User: The target is an Smr domain-containing protein from Bacillota.

Target sequence: MGGTGSVKEVNIKADMPTADAAIRRITYNLNNAKMLGTKVLKIIHGYGSSGTGGKIRIEARRYLGEQKRKGFIRDFIPGEDFSIFDAATRGAFQLCDDLRRDPDLDRHNNGITIVIF

Starting nanobody, numbered sequentially along the chain: QVQLVESGGGLVQAGGSLRLSCAASGRTSSINAMGWFRQAPGKEREFVAAISFISGRLYYADSVKGRFTISRDNAKNTVYLQMNSLKPEDTAVYYCAAIARIPGDSRGLSSDYWGQGTQVTVSS

Here is the predicted structure of the unmutated complex.
């Protein structure tokens, strides 16, 4: 399931789950990433072209906001903000250099979210 | 597809205030974010502030945090940069920028758009 280099990648919209099921997949992968010392997790949640990815995206980001407030993750970067515009993106390059070469950089892909631990 | 027009630049004394405006036109419903960059002569363009239209998050460069405020007019596609406690090192051309979805792309891919820039000069 890994991405390029040190970026781990997970698809939470596979098989068109309910939002609750997708959130459970996020929870599992966050716990697993912390256990393994992963620096960055790219979540593929879709963006609504099939009618299911939009809800998952919204709920995933709400859930990740909660995890950030708890301190369980350092930050997350919505894929549409994943560019040189975003302060967190520029900061994330210092933690995970492979993000500079990530195929989604500067494409503003709202079907993904980047999690920083 | 999206056009950006900055206004409000000018000459101001150190310690003063200035408010920049950026009006977006064209396919404004496709805009996901807007922000400000600045470039002094002979230097690289640097990030100043941004606002995401999707998440509502505000972002500031460390050099302006606490002095500059970015805001959005919810009824219009206009973004403001309120600049307080101005310093000579804030002297630059200020550019408005936007990230907007590409028309007809259901995958949500976006492009960047840039304004012409407005000069801000802070005298000592």
């Amino acid at each position: 399931m890994g991405g390029t280099g040190s970026v781990k990648e997970v698809n939470i919209k596979a098989d068109m789950p309910t939002a609750d099921a997708a959130i459970r997949r996020i929870t599992y992968n966050l716990n697993n990433a912390k256990m393994l010392g992963t620096k960055v997790l790219k979540i593929i949640h879709g963006y609504g072209s099939s009618g299911t990815g939009g809800k998952i995206r919204i709920e995933a980001r709400r859930y990740l906001g909660e995890q950030k407030r708890k301190g369980f993750i350092r930050d997350f970067i919505p894929g549409e903000d994943f560019s040189i515009f975003d302060a967190a993106t520029r900061g994330a390059f210092q933690l995970c250099d492979d993000l500079r070469r990530d195929p989604d950089l500067d494409r503003h892909n709202n079907g993904i979210t980047i999690v920083i631990f | 597809q999206v056009q950006l027009v900055e206004s409000g630049g000018g000459l101001v004394q150190a310690g003063g205030s200035l408010r920049l405006s950026c009006a977006a036109s064209g396919r404004t419903s496709s805009i996901n974010a807007m922000g400000w960059f600045r470039q002094a002569p002979g230097k690289e363009r640097e990030f100043v502030a941004a606002i995401s239209f999707i998440s509502g998050r505000l972002y500031y460069a460390d050099s302006v945090k606490g002095r500059f405020t970015i805001s959005r007019d919810n009824a219009k596609n206009t973004v403001y940069l309120q600049m307080n406690s101005l310093k000579p090192e804030d002297t630059a051309v200020y550019y408005c920028a936007a990230i907007a979805r590409i028309p007809g792309d259901s995958r949500g891919l976006s492009s960047d758009y840039w304004g012409q820039g407005t000069q801000v000069t802070v005298s000592s």

Expert: All structures and outcomes here are computed predictions, with no experimental check.

User: Binder I54 in CDR2 and I99 and S106 in CDR3 have no reliably modelled contacts. Does I54->M + I99->H + S106->W improve complementarity with the target?

Expert: No, predicted binding worsens, so the starting design remains the incumbent. Neither docks convincingly, leaving no contacts to explain the difference.

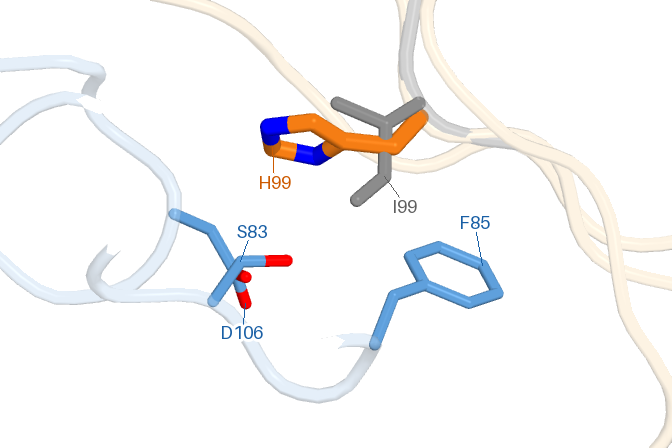
I99->H is overlaid near target S83, F85 and D106, with the old side chain gray, the new one orange and target residues blue. These views use one predicted model apiece and draw its polar contacts as dashes; the text goes by what most predictions agree on, which may be fewer bonds.

User: If we swap in I99->L + L109->V + D112->I, at CDR3 positions without established contacts, does the binder hold on differently?

Expert: Not really; the prediction is much as before. Trading an acid for a hydrophobic residue at 112 yields no settled pose in this combination, and the incumbent stays.

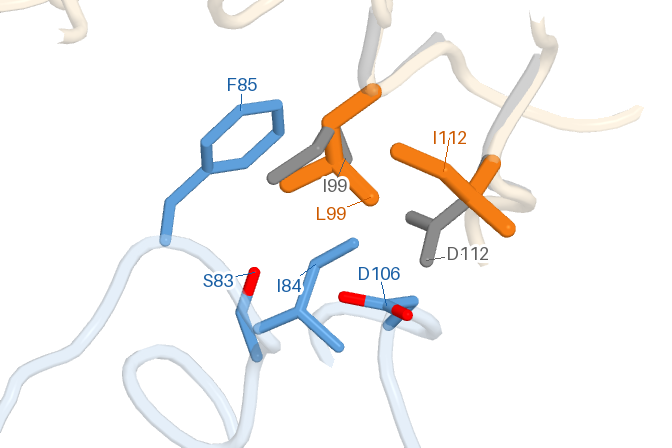
I99->L and D112->I are overlaid near target I84, F85 and D106.

User: With I99->L alone, still lacking a known partner, does the binder lose affinity?

Expert: Yes, predicted affinity is lost, and the edit is dropped. Only the side chain's branching changes, and the uncertain docking offers no explanation.

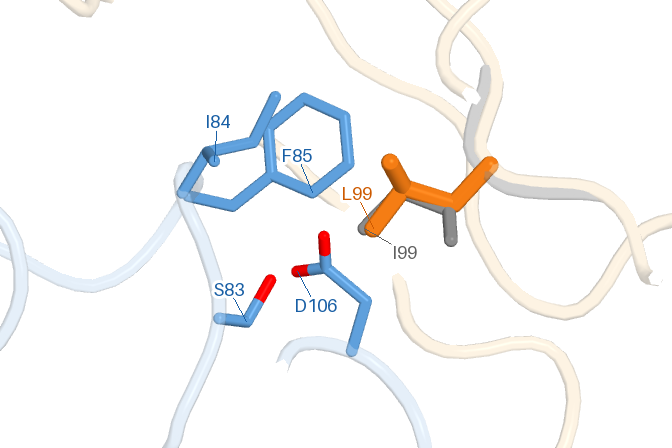
I99->L is overlaid near target I84, F85 and D106.

User: Binder A33 in CDR1 has no dependable contacts either. Is binding enhanced by A33->K?

Expert: No, it is predicted to diminish. The long, positive lysine finds no reliable placement against the target, so the cause is unclear and the incumbent stands.

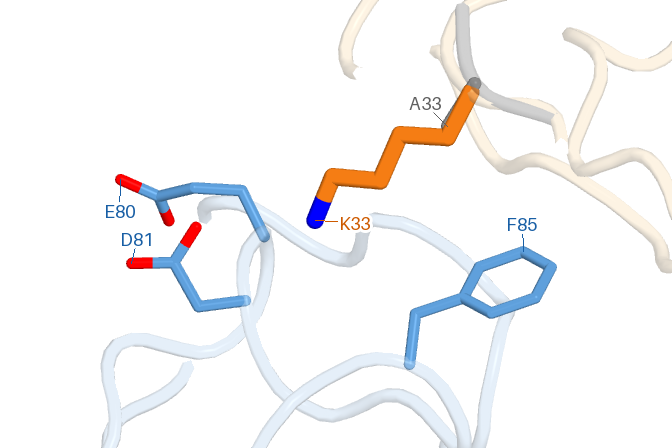
A33->K is overlaid near target E80, D81 and F85.

User: Is S52->N + L109->P + S110->D, at CDR2 and CDR3 positions with unresolved contacts, an improvement?

Expert: No, the model predicts a regression, and the candidate is discarded. Proline restricts the backbone and aspartate adds charge, but without a trustworthy pose neither can be blamed.

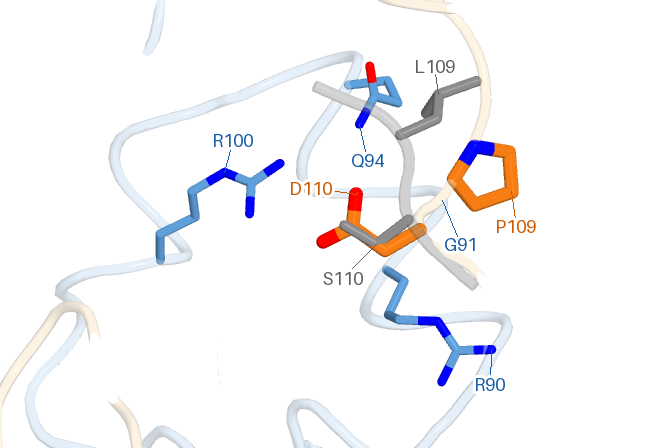
S110->D and L109->P are overlaid near target R90, Q94 and R100.

User: Binder A97, at the base of CDR3, has no defined partner. Does A97->L make the binder stickier?

Expert: No, it is predicted to be less sticky. The added bulk brings no convincing docking, and the starting design stays.

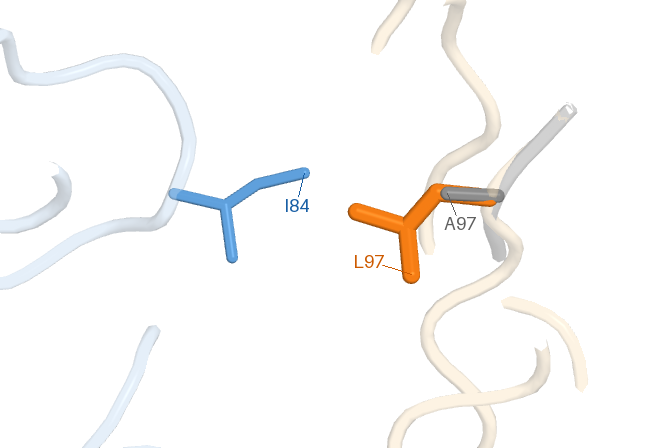
A97->L is overlaid near target I84.

User: Does I99->L + S110->T + D112->V, again at CDR3 positions without established contacts, improve complementarity?

Expert: Yes, predicted binding improves greatly, and this becomes the incumbent, with a credible pose. Binder L99 rests against target F85 and D106, and binder V112 against target I84 and D106. Binder T110 hydrogen-bonds to the target's D106 backbone, makes backbone hydrogen bonds with its R107 and leans on its H108.

Hydrophobic cover for target I84 and F85, beside an anchored loop, plausibly explains the gain, as may removing an acid near target D106. No edit earns sole credit: L99 does not help alone, and the other two are not separated.

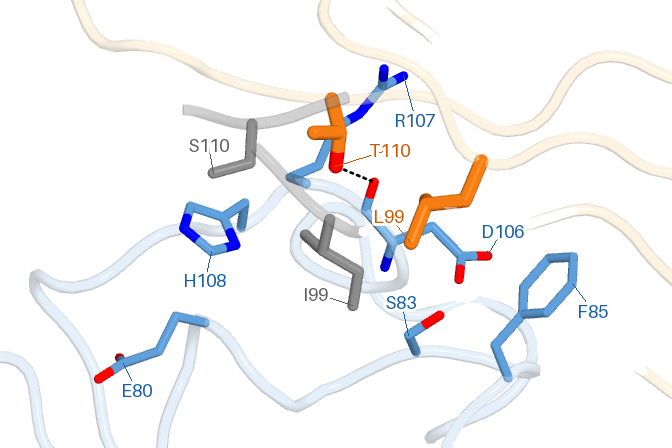
S110->T and I99->L are shown with target F85, D106, R107 and H108.

User: Binder A97 sits against target F85, A98 grazes it, and L99 contacts both F85 and D106. With A97->E + A98->T + L99->M, does the binder hold on differently?

Expert: Yes, its predicted hold is far weaker, and the incumbent stays. The pose becomes unreliable. A charged glutamate beside the target's aromatic ring is a plausible cause, though either accompanying edit could contribute.

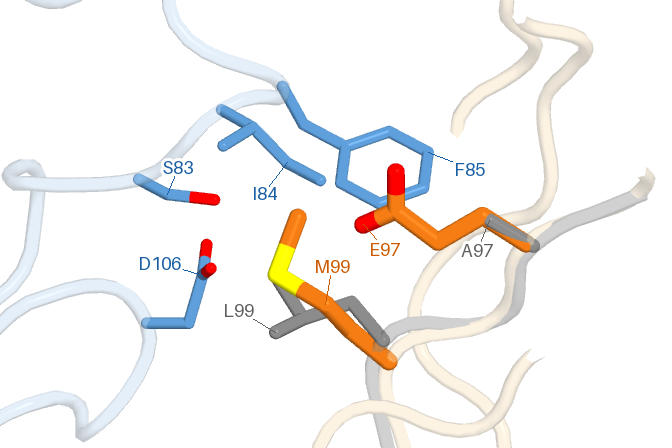
L99->M and A97->E are overlaid near target I84, F85 and D106.

User: Binder A33 contacts target F85, binder S52 has no consistent partner, and binder R107 brushes target Y47. Does A33->K + S52->D + R107->Q lose affinity?

Expert: No, it gains predicted affinity and becomes the incumbent. Binder K33 lies against target F85, presumably using its hydrocarbon stem, while binder A97 loses its close packing there. Binder D52 and Q107 make no lasting target contacts. The contacts do not explain the gain, and K33 alone is unfavorable in the starting design, so its contribution is uncertain.

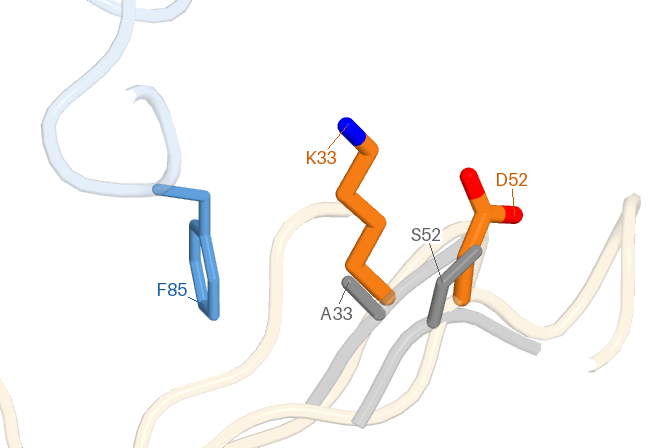
A33->K and S52->D are shown with target F85.

User: Binder L109 only skims target R107 and H108. Is binding enhanced by L109->Y?

Expert: No, predicted binding is essentially unaltered, so leucine stays. The tyrosine packs against target R107 and N109, but covering these polar residues apparently brings little net benefit.

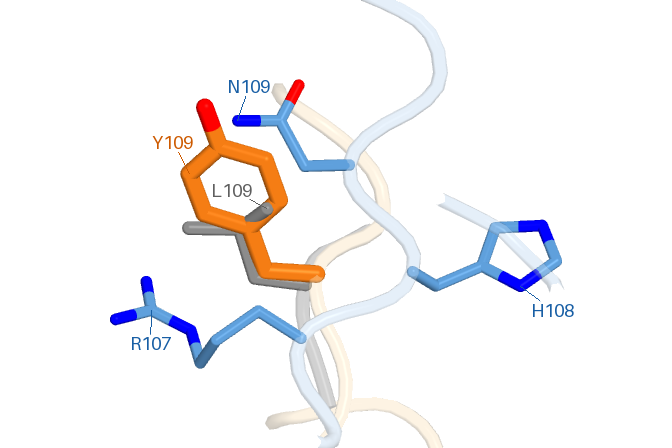
L109->Y is shown with target R107, H108 and N109.

User: Binder L99 contacts target F85 and D106, L109 skims target R107 and H108, and T110 hydrogen-bonds to target D106 and R107. Is L99->I + L109->G + T110->S an improvement?

Expert: No, it is a large predicted regression, and is rejected. The docking is no longer dependable. Two edits restore starting residues and glycine adds flexibility, so altered packing and a looser CDR3 may both matter.

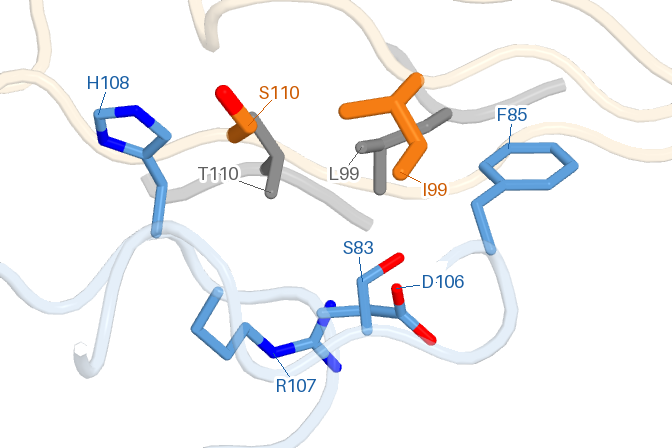
T110->S and L99->I are shown with target F85, D106, R107 and H108.

User: Binder V112 sits against target I84 and D106. Does V112->L make the binder stickier?

Expert: Yes, it is predicted to be stickier and becomes the incumbent. Leucine keeps both partners. Elsewhere, binder Q107 gains hydrogen bonds to target N109 and N110, and binder L109 settles against target N109. This single edit earns the credit; the longer side chain probably fits better and helps seat the rest of CDR3.

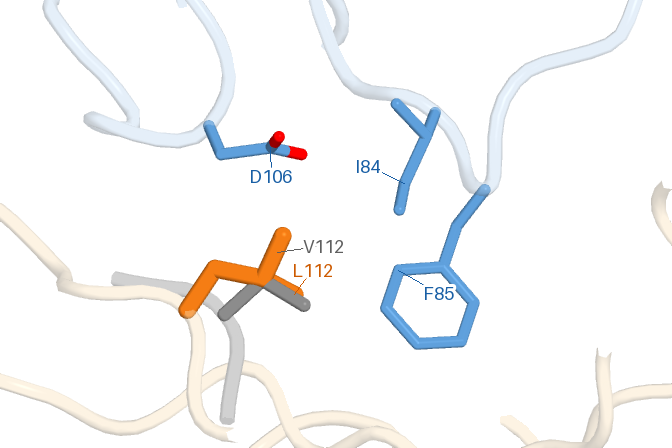
V112->L is shown with target I84, F85 and D106.

User: Binder K33 contacts target F85, G108 grazes target H108, and S111 hydrogen-bonds to target R107. Does K33->V + G108->Y + S111->Q improve complementarity?

Expert: No, predicted binding worsens, and the incumbent stays. Binder V33 still contacts target F85, but Y108 only brushes target R107 and H108. Binder Q111 grazes target D106 without replacing serine's hydrogen bond, and binder Q107 loses its bond to target N110. Those missing bonds are a likely cost, though the edits are not separated.

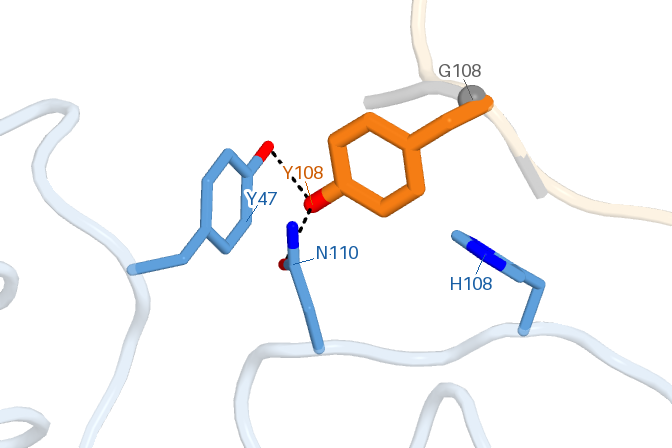
G108->Y is shown with target Y47, H108 and N110.

User: Binder A97 lightly touches target F85, L109 rests on target N109, and S111 bonds to target R107. With A97->Q + L109->I + S111->H, does the binder hold on differently?

Expert: Yes, it is predicted to lose hold badly, and is set aside. No reliable pose remains. Every candidate enlarging binder 97 or 111 fares worse, which suggests limited room without identifying the culprit here.

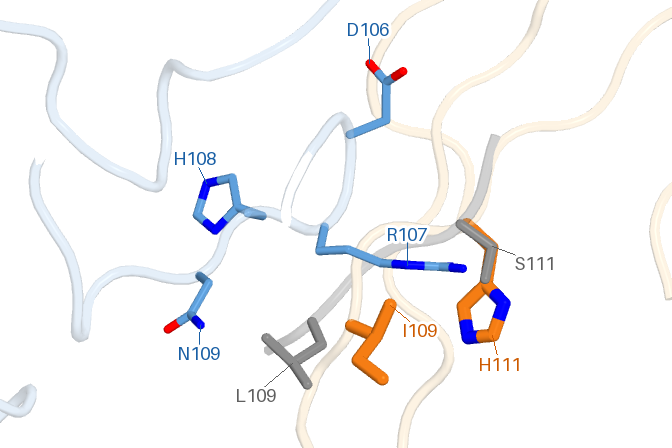
L109->I and S111->H are overlaid near target D106, R107, H108 and N109.

User: Binder S106 brushes target Y47, L109 rests on target N109, and T110 bonds to target D106 and R107 while touching H108. Does S106->G + L109->A + T110->K lose affinity?

Expert: Yes, predicted affinity falls sharply, and the incumbent stays. Binder G106 has no steady partner, and A109 only skims target R107 and H108. Binder K110 contacts and hydrogen-bonds to target H108, but threonine's bonds are gone, as are those from binder Q107 to target N109 and binder S111 to target R107. Framework E44 loses its salt bridge to target R100 and lies near the like-charged target D97. Losing the threonine anchor may shift the whole binder, although the other edits could share responsibility.

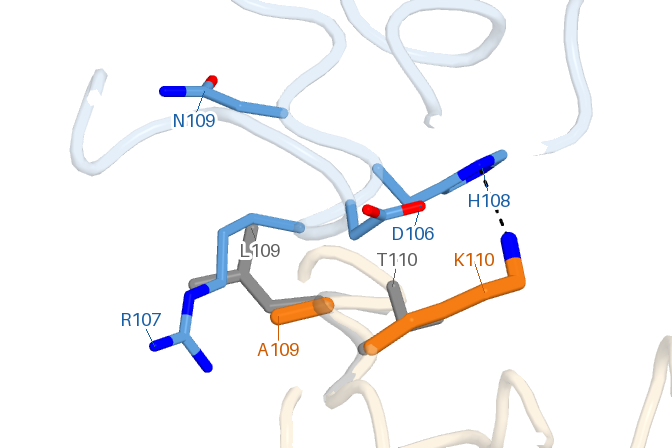
T110->K and L109->A are shown with target D106, R107, H108 and N109.

User: Which design is best overall?

Expert: The incumbent carrying A33->K + S52->D + I99->L + R107->Q + S110->T + D112->L has a confidently modelled interface and far better predicted binding than the start.

Final sequence: QVQLVESGGGLVQAGGSLRLSCAASGRTSSINKMGWFRQAPGKEREFVAAIDFISGRLYYADSVKGRFTISRDNAKNTVYLQMNSLKPEDTAVYYCAALARIPGDSQGLTSLYWGQGTQVTVSS

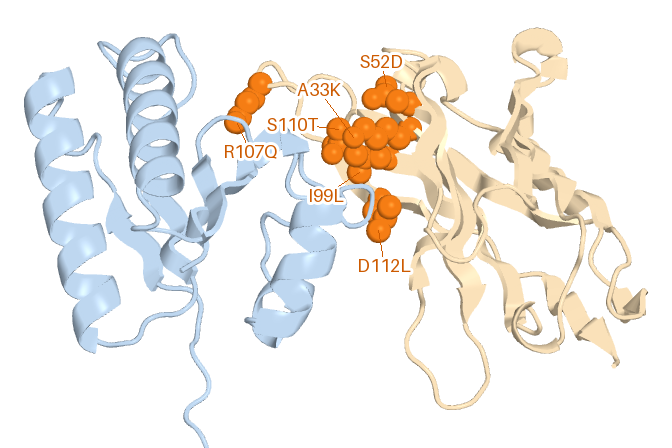
The whole final complex shows the target in pale blue, the binder in pale orange and the changed side chains as orange spheres.

User: What does this target want from a binder?

Expert: The predictions favor nonpolar cover for target I84 and F85. Binder L99 and L112 supply it alongside F37, A50, W114 and probably the stem of K33, with leucine preferred over valine at 112.

They also favor hydrogen bonds along the target loop from D106 to N110, made by binder threonine 110, serine 111 and glutamine 107, which also packs against target Y47. In the framework, acidic E44 pairs with target R100, and aromatic F47 rests against target R90.

Extra bulk at binder 109 brings no predicted gain. The predictions discourage enlarging binder 97 or 111, replacing T110 and shrinking L109 to glycine or alanine, though most of these warnings come from combined edits.